# Reading a minibinder interface on phosphohistidine phosphatase

The target is a phosphohistidine phosphatase from Mobiluncus porci, and the sequence used here may be one domain of the full protein. The site combines a helical surface with neighboring loops rich in charged and polar side chains. An 87-residue minibinder meets it with several strands and a C-terminal tail.

Target sequence: MNNTHTLVLLRHSKAGHAATDFERPLTEHGRETARLQGSVMARTVGKIDLALVSAATRTRQTTEYLHYGGLEIEAFQYERSLYANNNASATLDLIREVDEEADTLLVVMHEPAVSELALRLCEPEDGAQILTRGLSTATFAWGTLDVPWKELHTWKLGGLVPPSM

Starting binder: MEDEPFVYPLSQDDKSKPPEEAKNLEHLREVIKSLIKAEEVTVEKSEVEGILDVFATIDGEPREFVLLYVFYGGKFIARLFDLEKNR

A model of the two together, with the target as the first chain:
């Protein structure tokens, strides 16, 4: 049994306009940013075993462009609850049900839930850094845990990685 | 402006107390009111530590925000999120 897990929390890339909020697509800039972040994420955490992706257009497209940037993602799950229940508790409920065979988990989500969850997982000093720097679109925070997903409460923050563009 | 952190004690009288205390909430309400240029602001405790619910009236329309915060190093560090803007 592998007890070391890596969790990556990503705020979707820059989105444009559509008839509904749910359908807002990435901008051209947002697509290129996501592609570059895919390359960075691949070098930072390696292959993604499972991606939990909000069902909104912008989060699905962000994930697609991460892959175009070179990020290998073995499996995807599209979750309406990541859009509809935009909070840390709902996100944690999903994470805690992930199969232990997935070692590296990516969650593609929205503000304020991404900041709320990152803050909740951190020690106060790291949480202060998260709030001071903020999570602009296409920023990811990542950390490690040495407990099963079911027992996730805190992580060891690995980094907060904004896009270069 | 509304996505920027603000870092300072919210109450000059009691920097050791969480922002949910009555006097700190009144100060926070005034700070938020000025920051978002609202006509009225109400700040309420959330069920979750580190979160406050903010209800405002801006240009006669109701607006909802969430404030995330941490108290570290003798400072209150917070971010205010407009629930009707880029999620």
């Amino acid at each position: 049994m592998n007890n070391t897990h890596t969790l990556v929390l990503l705020r979707h890339s820059k989105a444009g306009h559509a008839a509904t909020d749910f359908e807002r697509p990435l901008t051209e800039h947002g697509r290129e940013t996501a592609r570059l972040q895919g390359s960075v994420m691949a070098r930072t955490v390696g292959k993604i075993d499972l991606a939990l992706v909000s069902a909104a257009t912008r989060t699905r497209q962000t994930t697609e462009y991460l892959h175009y940037g070179g990020l290998e993602i073995e499996a995807f799950q599209y979750e309406r609850s990541l859009y509809a229940n935009n909070n840390a508790s709902a996100t944690l409920d999903l994470i805690r049900e992930v199969d232990e065979e997935a070692d590296t988990l990516l969650v593609v989500m929205h503000e304020p839930a991404v900041s709320e969850l990152a803050l909740r997982l951190c020690e106060p000093e790291d949480g202060a850094q998260i709030l001071t720097r903020g999570l602009s679109t296409a920023t990811f925070a990542w950390g490690t845990l040495d407990v099963p997903w079911k027992e996730l409460h805190t992580w060891k923050l690995g980094g907060l990685v904004p896009p270069s563009m | 402006m509304e996505d920027e952190p603000f870092v300072y004690p919210l109450s000059q009288d009691d920097k050791s107390k969480p922002p949910e205390e009555a006097k700190n909430l009144e100060h926070l309400r005034e700070v938020i009111k000025s920051l978002i240029k609202a006509e009225e602001v109400t700040v309420e405790k959330s069920e979750v530590e580190g979160i406050l619910d903010v209800f405002a009236t801006i240009d006669g329309e109701p607006r909802e925000f969430v404030l995330l915060y941490v108290f570290y190093g003798g400072k209150f560090i917070a971010r205010l999120f407009d629930l009707e803007k880029n999620r």

All structures and binding outcomes described here are computed predictions, not laboratory measurements. Each variant is made from the running best, initially the starting binder, and its replacements carry forward only if it ranks better.

## The strands and tail

The first variant is V48A + L83I. Binder Val48 grazes target Glu116 and Arg120, while Leu83, in the binder's tail, rests on target Pro112. The ranking is about the same. Neither new side chain holds a steady contact, which suggests that these loop contacts contribute little.

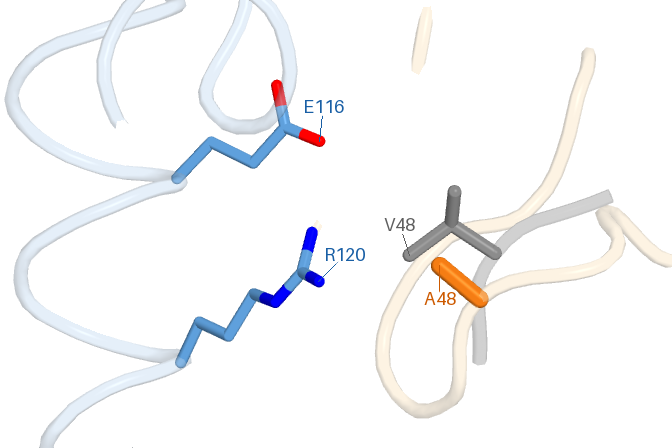
V48A near target Glu116 and Arg120, with the old side chain gray, the new one orange and target residues blue. In every panel, a dashed line is a polar contact in that particular model; only those that persist from model to model count as bonds in the text.

I51W + Y69W changes two binder strands, where Ile51 lies against target Glu116 and Tyr69 brushes target Leu119 and Leu131. This variant ranks far worse. Binder Trp51 hydrogen-bonds to target Glu116 and reaches Asn87, Pro112 and Ala113, but the binder shifts and its Val70 leaves target Pro124 and Ala128. The added bulk may create local contacts at the expense of the wider fit.

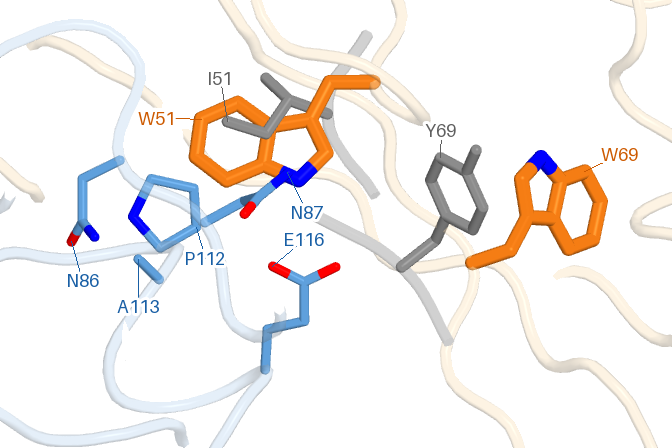
I51W + Y69W, with the old binder laid onto the new pose, near target Asn87, Pro112 and Glu116.

In R79L + R87N, both replaced residues are binder arginines. Strand residue Arg79 hydrogen-bonds to the target backbone at Leu131, Thr132 and Arg133, while terminal Arg87 contacts target His12 and Tyr83. The pair ranks far worse. In a shifted pose, binder Leu79 only skims the target and the backbone of Asn87 bonds to target Arg24. Leucine's side chain cannot donate hydrogen bonds, a plausible cost, though either replacement could contribute.

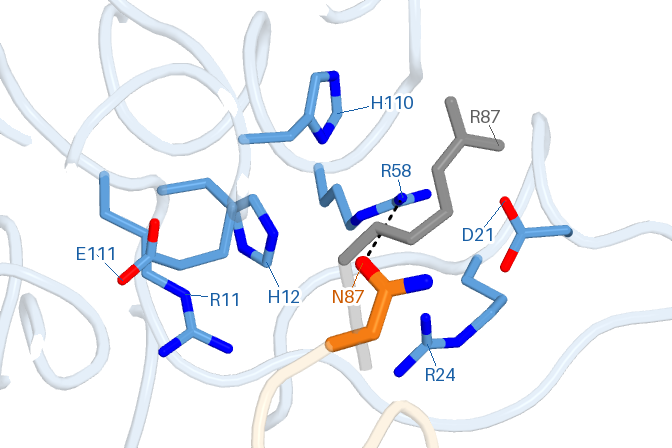
R87N among target residues including His12, Arg24 and Arg58.

Y72S + R79F replaces the same strand arginine along with binder Tyr72, which covers target Pro124, Glu125 and Ala128. It ranks far worse, and the binder cannot be placed reliably. There are no new contacts to interpret, but removing an aromatic contact and the arginine's bonds together may leave too little support.

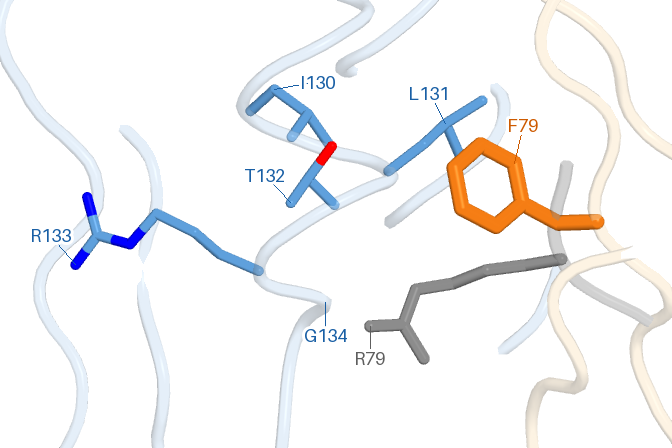
R79F, laid onto the earlier design's pose, beside target residues Ile130 to Gly134.

I77K + R79K puts lysines at binder Arg79 and at Ile77, which sits against target Ala128 from the same strand. The result ranks far worse. The pose moves, with binder Lys77 making only glancing contact and Lys79 bonding to the backbone of target Leu131 alone. Positive charge apparently is not enough here, perhaps because lysine lacks arginine's broad hydrogen-bonding head.

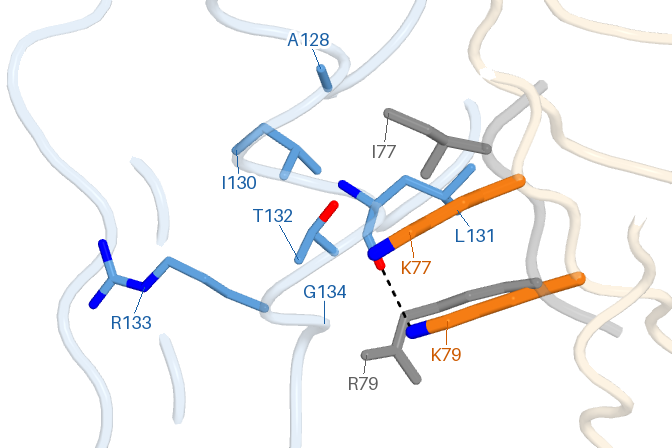
I77K + R79K with target Ala128 and Ile130 to Gly134.

L68E acts on a binder strand leucine that nestles against target Ser115 and Glu116. On its own, it ranks far worse, and no dependable binding arrangement emerges. The likely problem is that a nonpolar contact gives way to a negative charge beside the target's own glutamate.

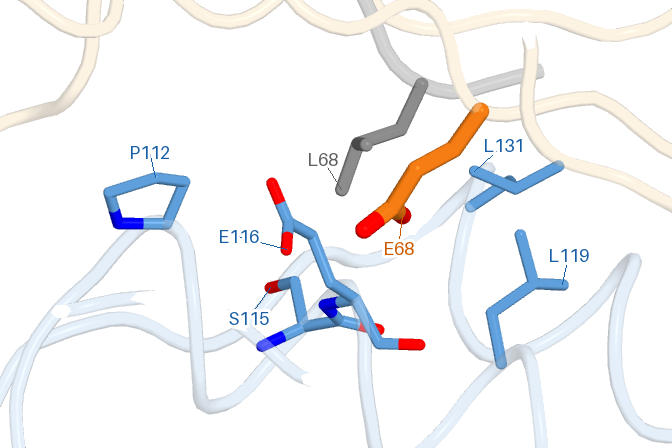
L68E with target Pro112, Ser115, Glu116, Leu119 and Leu131.

V48Y + R79N revisits binder Val48, at the fringe of target Glu116 and Arg120, and the backbone-binding Arg79. This combination ranks far worse. Binder Tyr48 gains contacts with target Ser89 and Arg120, while Asn79 bonds only to target Leu131. Asparagine is probably too short to span the backbone as arginine does.

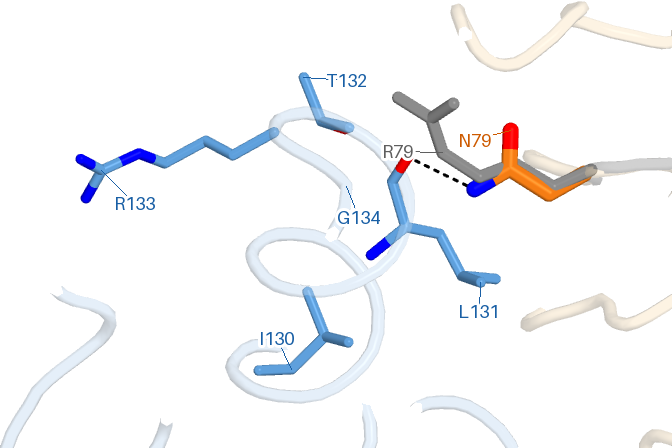
R79N beside target Leu131, Thr132 and Arg133.

A78L + R79L installs adjacent leucines at binder Ala78, which has no stable target contact, and Arg79, which lies along target Leu131 to Gly134. It ranks far worse than the running best. The binder's placement is uncertain, so lost arginine bonds are only a possible explanation.

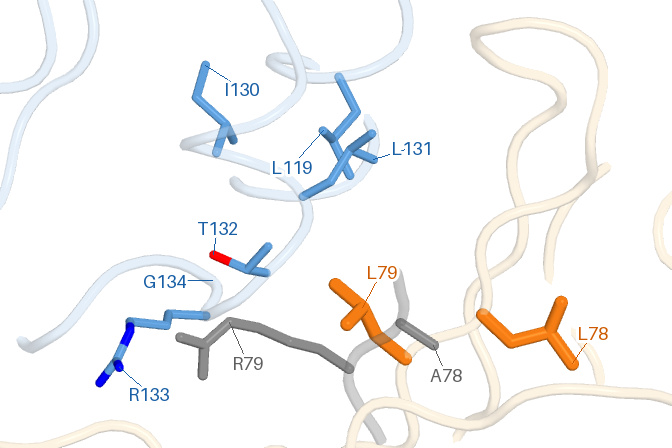
A78L + R79L with target Leu119 and Ile130 to Gly134.

## The two ends of the binder

P5E + R87Y alters both ends of the chain. Binder Pro5 leans on target Thr132, and binder Arg87 contacts target His12 and Tyr83 near the like-charged target Arg58. The variant ranks worse. Binder Glu5 finds no lasting partner, while Tyr87 settles against target Glu111 and Pro112. The binder moves and its Val70 and Tyr72 lose target Pro124, which may outweigh the new tail contacts.

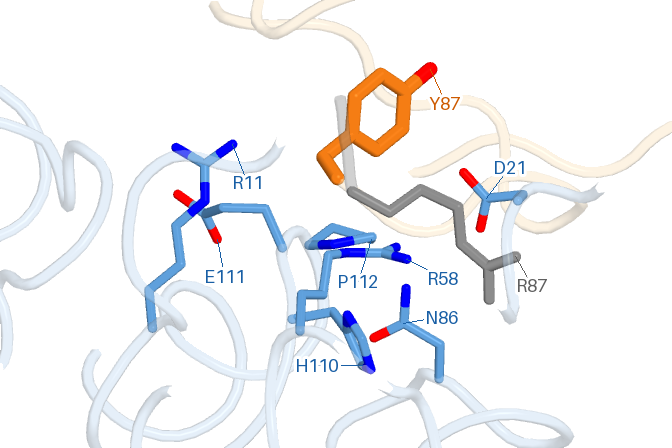
R87Y among target residues including Arg11, Glu111 and Pro112.

P5K changes only the binder loop proline that meets target Thr132. The ranking is essentially unchanged. Binder Lys5 makes no steady contact, while binder Asn86 picks up hydrogen bonds to target Arg58 and Tyr83. The proline contact therefore looks dispensable, or at least easy to compensate for.

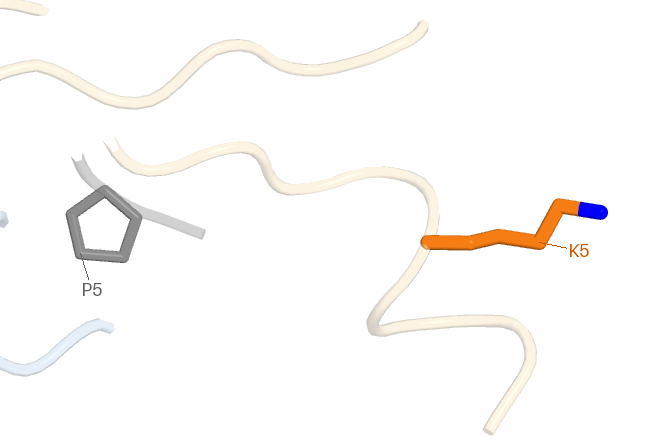
P5K, with the old binder laid onto the new pose and no target residue near enough to draw.

## The strand face and its edges

R79T replaces just the binder arginine that bonds to the backbone of target Leu131, Thr132 and Arg133. It ranks far worse. Binder Thr79 hardly reaches target Leu131, and the hydrogen bonds disappear. This isolates position 79: the starting design depends on its arginine, probably for a combination of reach and hydrogen bonding.

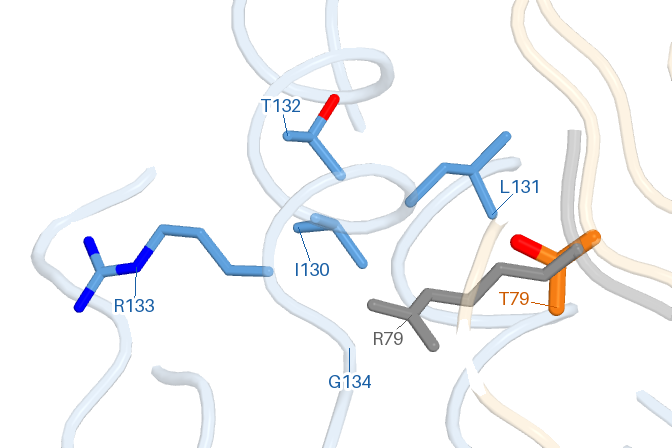
R79T beside target residues Ile130 to Gly134.

V66R lengthens a binder strand residue that has no regular contact with the target. The variant ranks better and becomes the running best. Binder Arg66 forms a salt bridge with target Glu116, lies against target Pro112 and hydrogen-bonds to the backbone of target Asn86. Its length seems to bridge a gap that valine cannot, bringing a complementary charge to the glutamate.

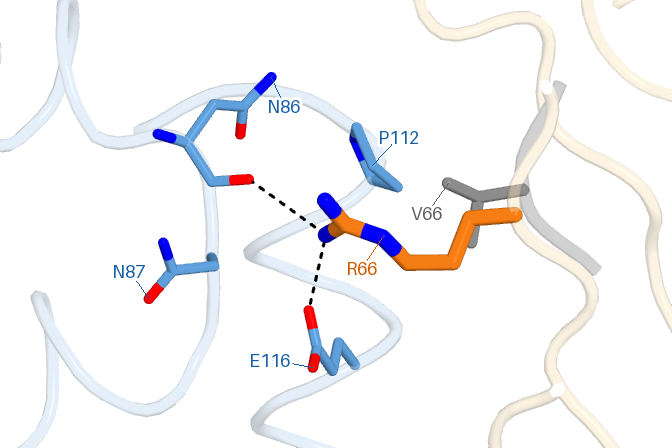
V66R with target Asn86, Asn87, Pro112 and Glu116.

With Arg66 in place, P9Y + H27D changes binder Pro9 in the first strand and His27 in the first helix, neither in steady contact with the target. The pair ranks better, and both replacements carry forward. Binder Tyr9 now meets target Thr132, while Asp27 still has no target partner. The added contact may help, but so might effects within the binder, and the two replacements are not tested apart.

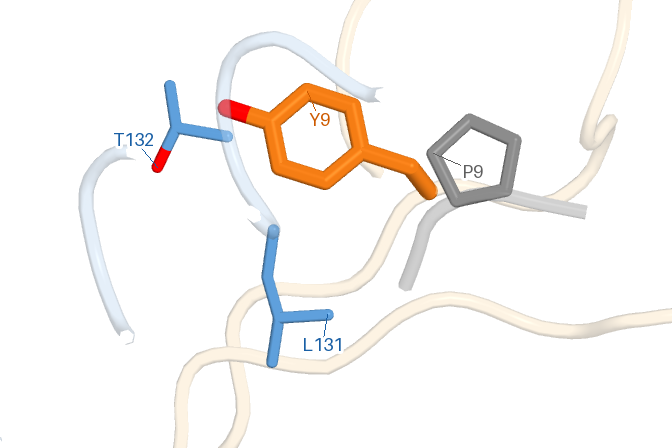
P9Y near target Leu131 and Thr132.

F71Y + R79A changes binder Phe71, which grazes target Pro124, and Arg79, now bonded to the backbone of target Leu131 and Thr132. It ranks about level with the running best and is not kept. Both new side chains touch the target only lightly, but binder Lys15 takes up hydrogen bonds to those same backbone positions. That substitute may explain why losing the arginine is tolerated in this setting.

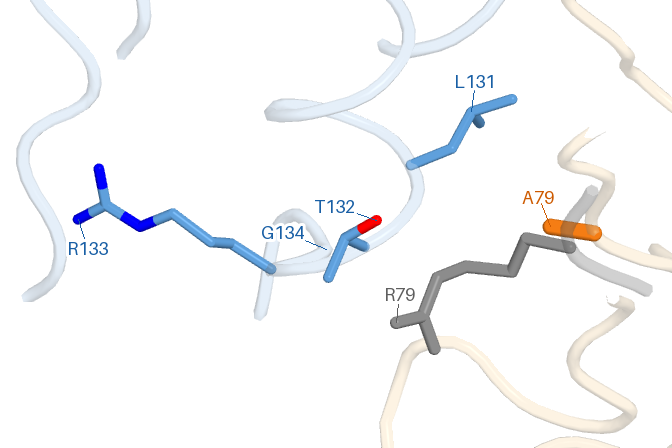
R79A beside target residues Leu131 to Gly134.

## The tail loop and neighboring strands

F71L + N86D replaces two binder residues with faint contacts, Phe71 at target Pro124 and Asn86 at target Arg24. This variant ranks better and takes over as the running best. Binder Leu71 remains marginal, while the backbone of Asp86 hydrogen-bonds to target Arg11. Elsewhere, binder Ser11 replaces Tyr9 against target Thr132, and binder Phe81 gains target Ser115. An acidic residue may suit this arginine-rich part of the target, although no salt bridge appears and neither replacement can be credited alone.

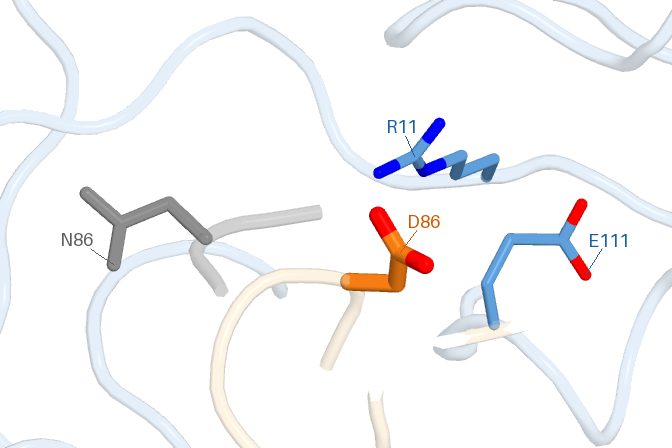
N86D, with the old binder laid onto the new pose, near target Arg11 and Glu111.

R66W + D86E exchanges binder Arg66, which engages target Asn86, Pro112 and Glu116, and binder Asp86, whose backbone bonds to target Arg11. The result ranks worse. Binder Trp66 still lies against target Pro112 and Glu116 but lacks the arginine's salt bridge and hydrogen bond. Binder Glu86 gains a salt bridge to target Arg11, which apparently does not make up the difference.

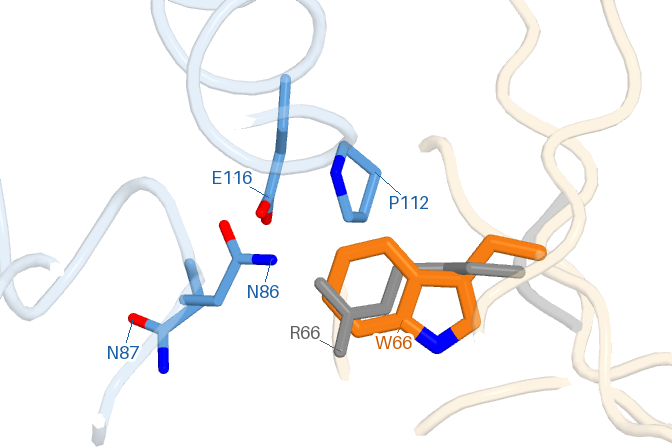
R66W with target Asn86, Asn87, Pro112 and Glu116.

A78M enlarges a binder strand alanine that just reaches target Leu131. It ranks worse. Methionine makes the same slight contact, so the interface offers no clear explanation.

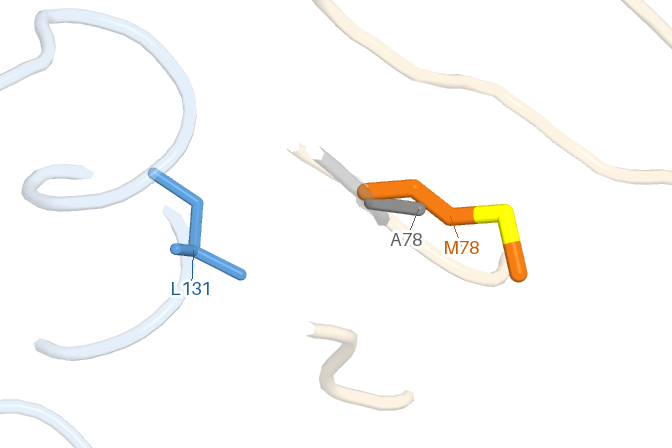
A78M near target Leu131.

R79K + D86E preserves the charges of binder Arg79, bonded to the backbone of target Leu131 and Thr132, and binder Asp86, bonded to target Arg11. The variant ranks far worse. Binder Lys79 merely brushes target Leu131, and Glu86 does the same at target Arg11. Binder Ser11 gains a bond to the backbone of target Leu131 but leaves Thr132. Both replaced positions lose their hydrogen bonds, suggesting that geometry matters even when charge is conserved.

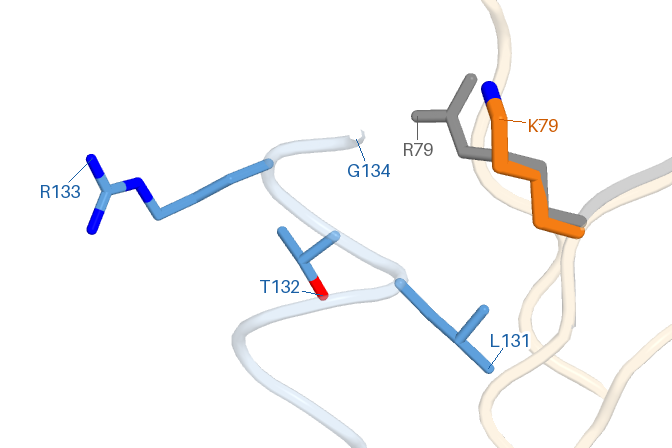
R79K beside target residues Leu131 to Gly134.

## What this surface asks of a binder

The best design overall carries P9Y + H27D + V66R + F71L + N86D. It ranks far better than the starting binder, and its interface is predicted with confidence.

Final binder: MEDEPFVYYLSQDDKSKPPEEAKNLEDLREVIKSLIKAEEVTVEKSEVEGILDVFATIDGEPREFRLLYVLYGGKFIARLFDLEKDR

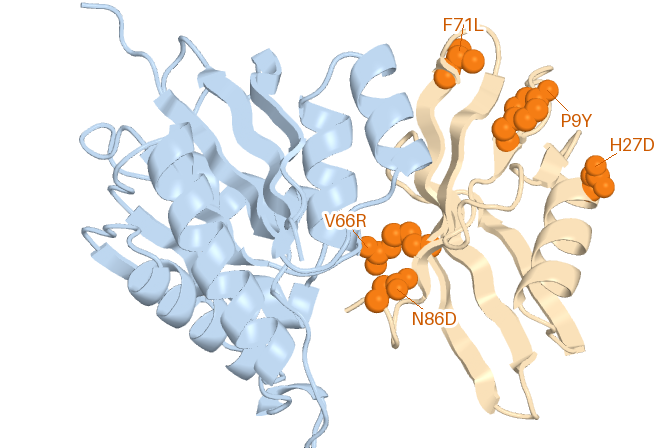
The whole final complex, with the target pale blue, the binder pale orange and side chains that differ from the start as orange spheres.

The predictions favor a largely nonpolar strand face against the target's helices. Binder Ile51, Leu68 and Phe81 cover the region around target Pro112, Ser115 and Glu116, while binder Val70, Tyr72 and Ile77 cover target Pro124 and Ala128. The evidence is most direct at position 68, where glutamate in place of leucine is strongly disfavored.

They also favor long hydrogen-bond donors flanking that face. Arginine at binder position 66 pairs with target Glu116 and is the only gain traced to a single replacement. Arginine at position 79 holds the backbone of target Leu131 and Thr132. Every variant lacking it ranks far worse, except the one in which binder Lys15 supplies those bonds.

In the tail, the preferred design has Asp86 and Arg87 making backbone hydrogen bonds around target Arg11, His12 and Arg58, though the benefit of Asp86 is seen only together with Leu71. Binder loop positions 5, 48 and 83 tolerate some change. The predictions argue against an acidic side chain facing target Glu116, extra bulk at binder position 78, paired tryptophans at 51 and 69, and new contacts that come at the price of pulling the strands off target Pro124.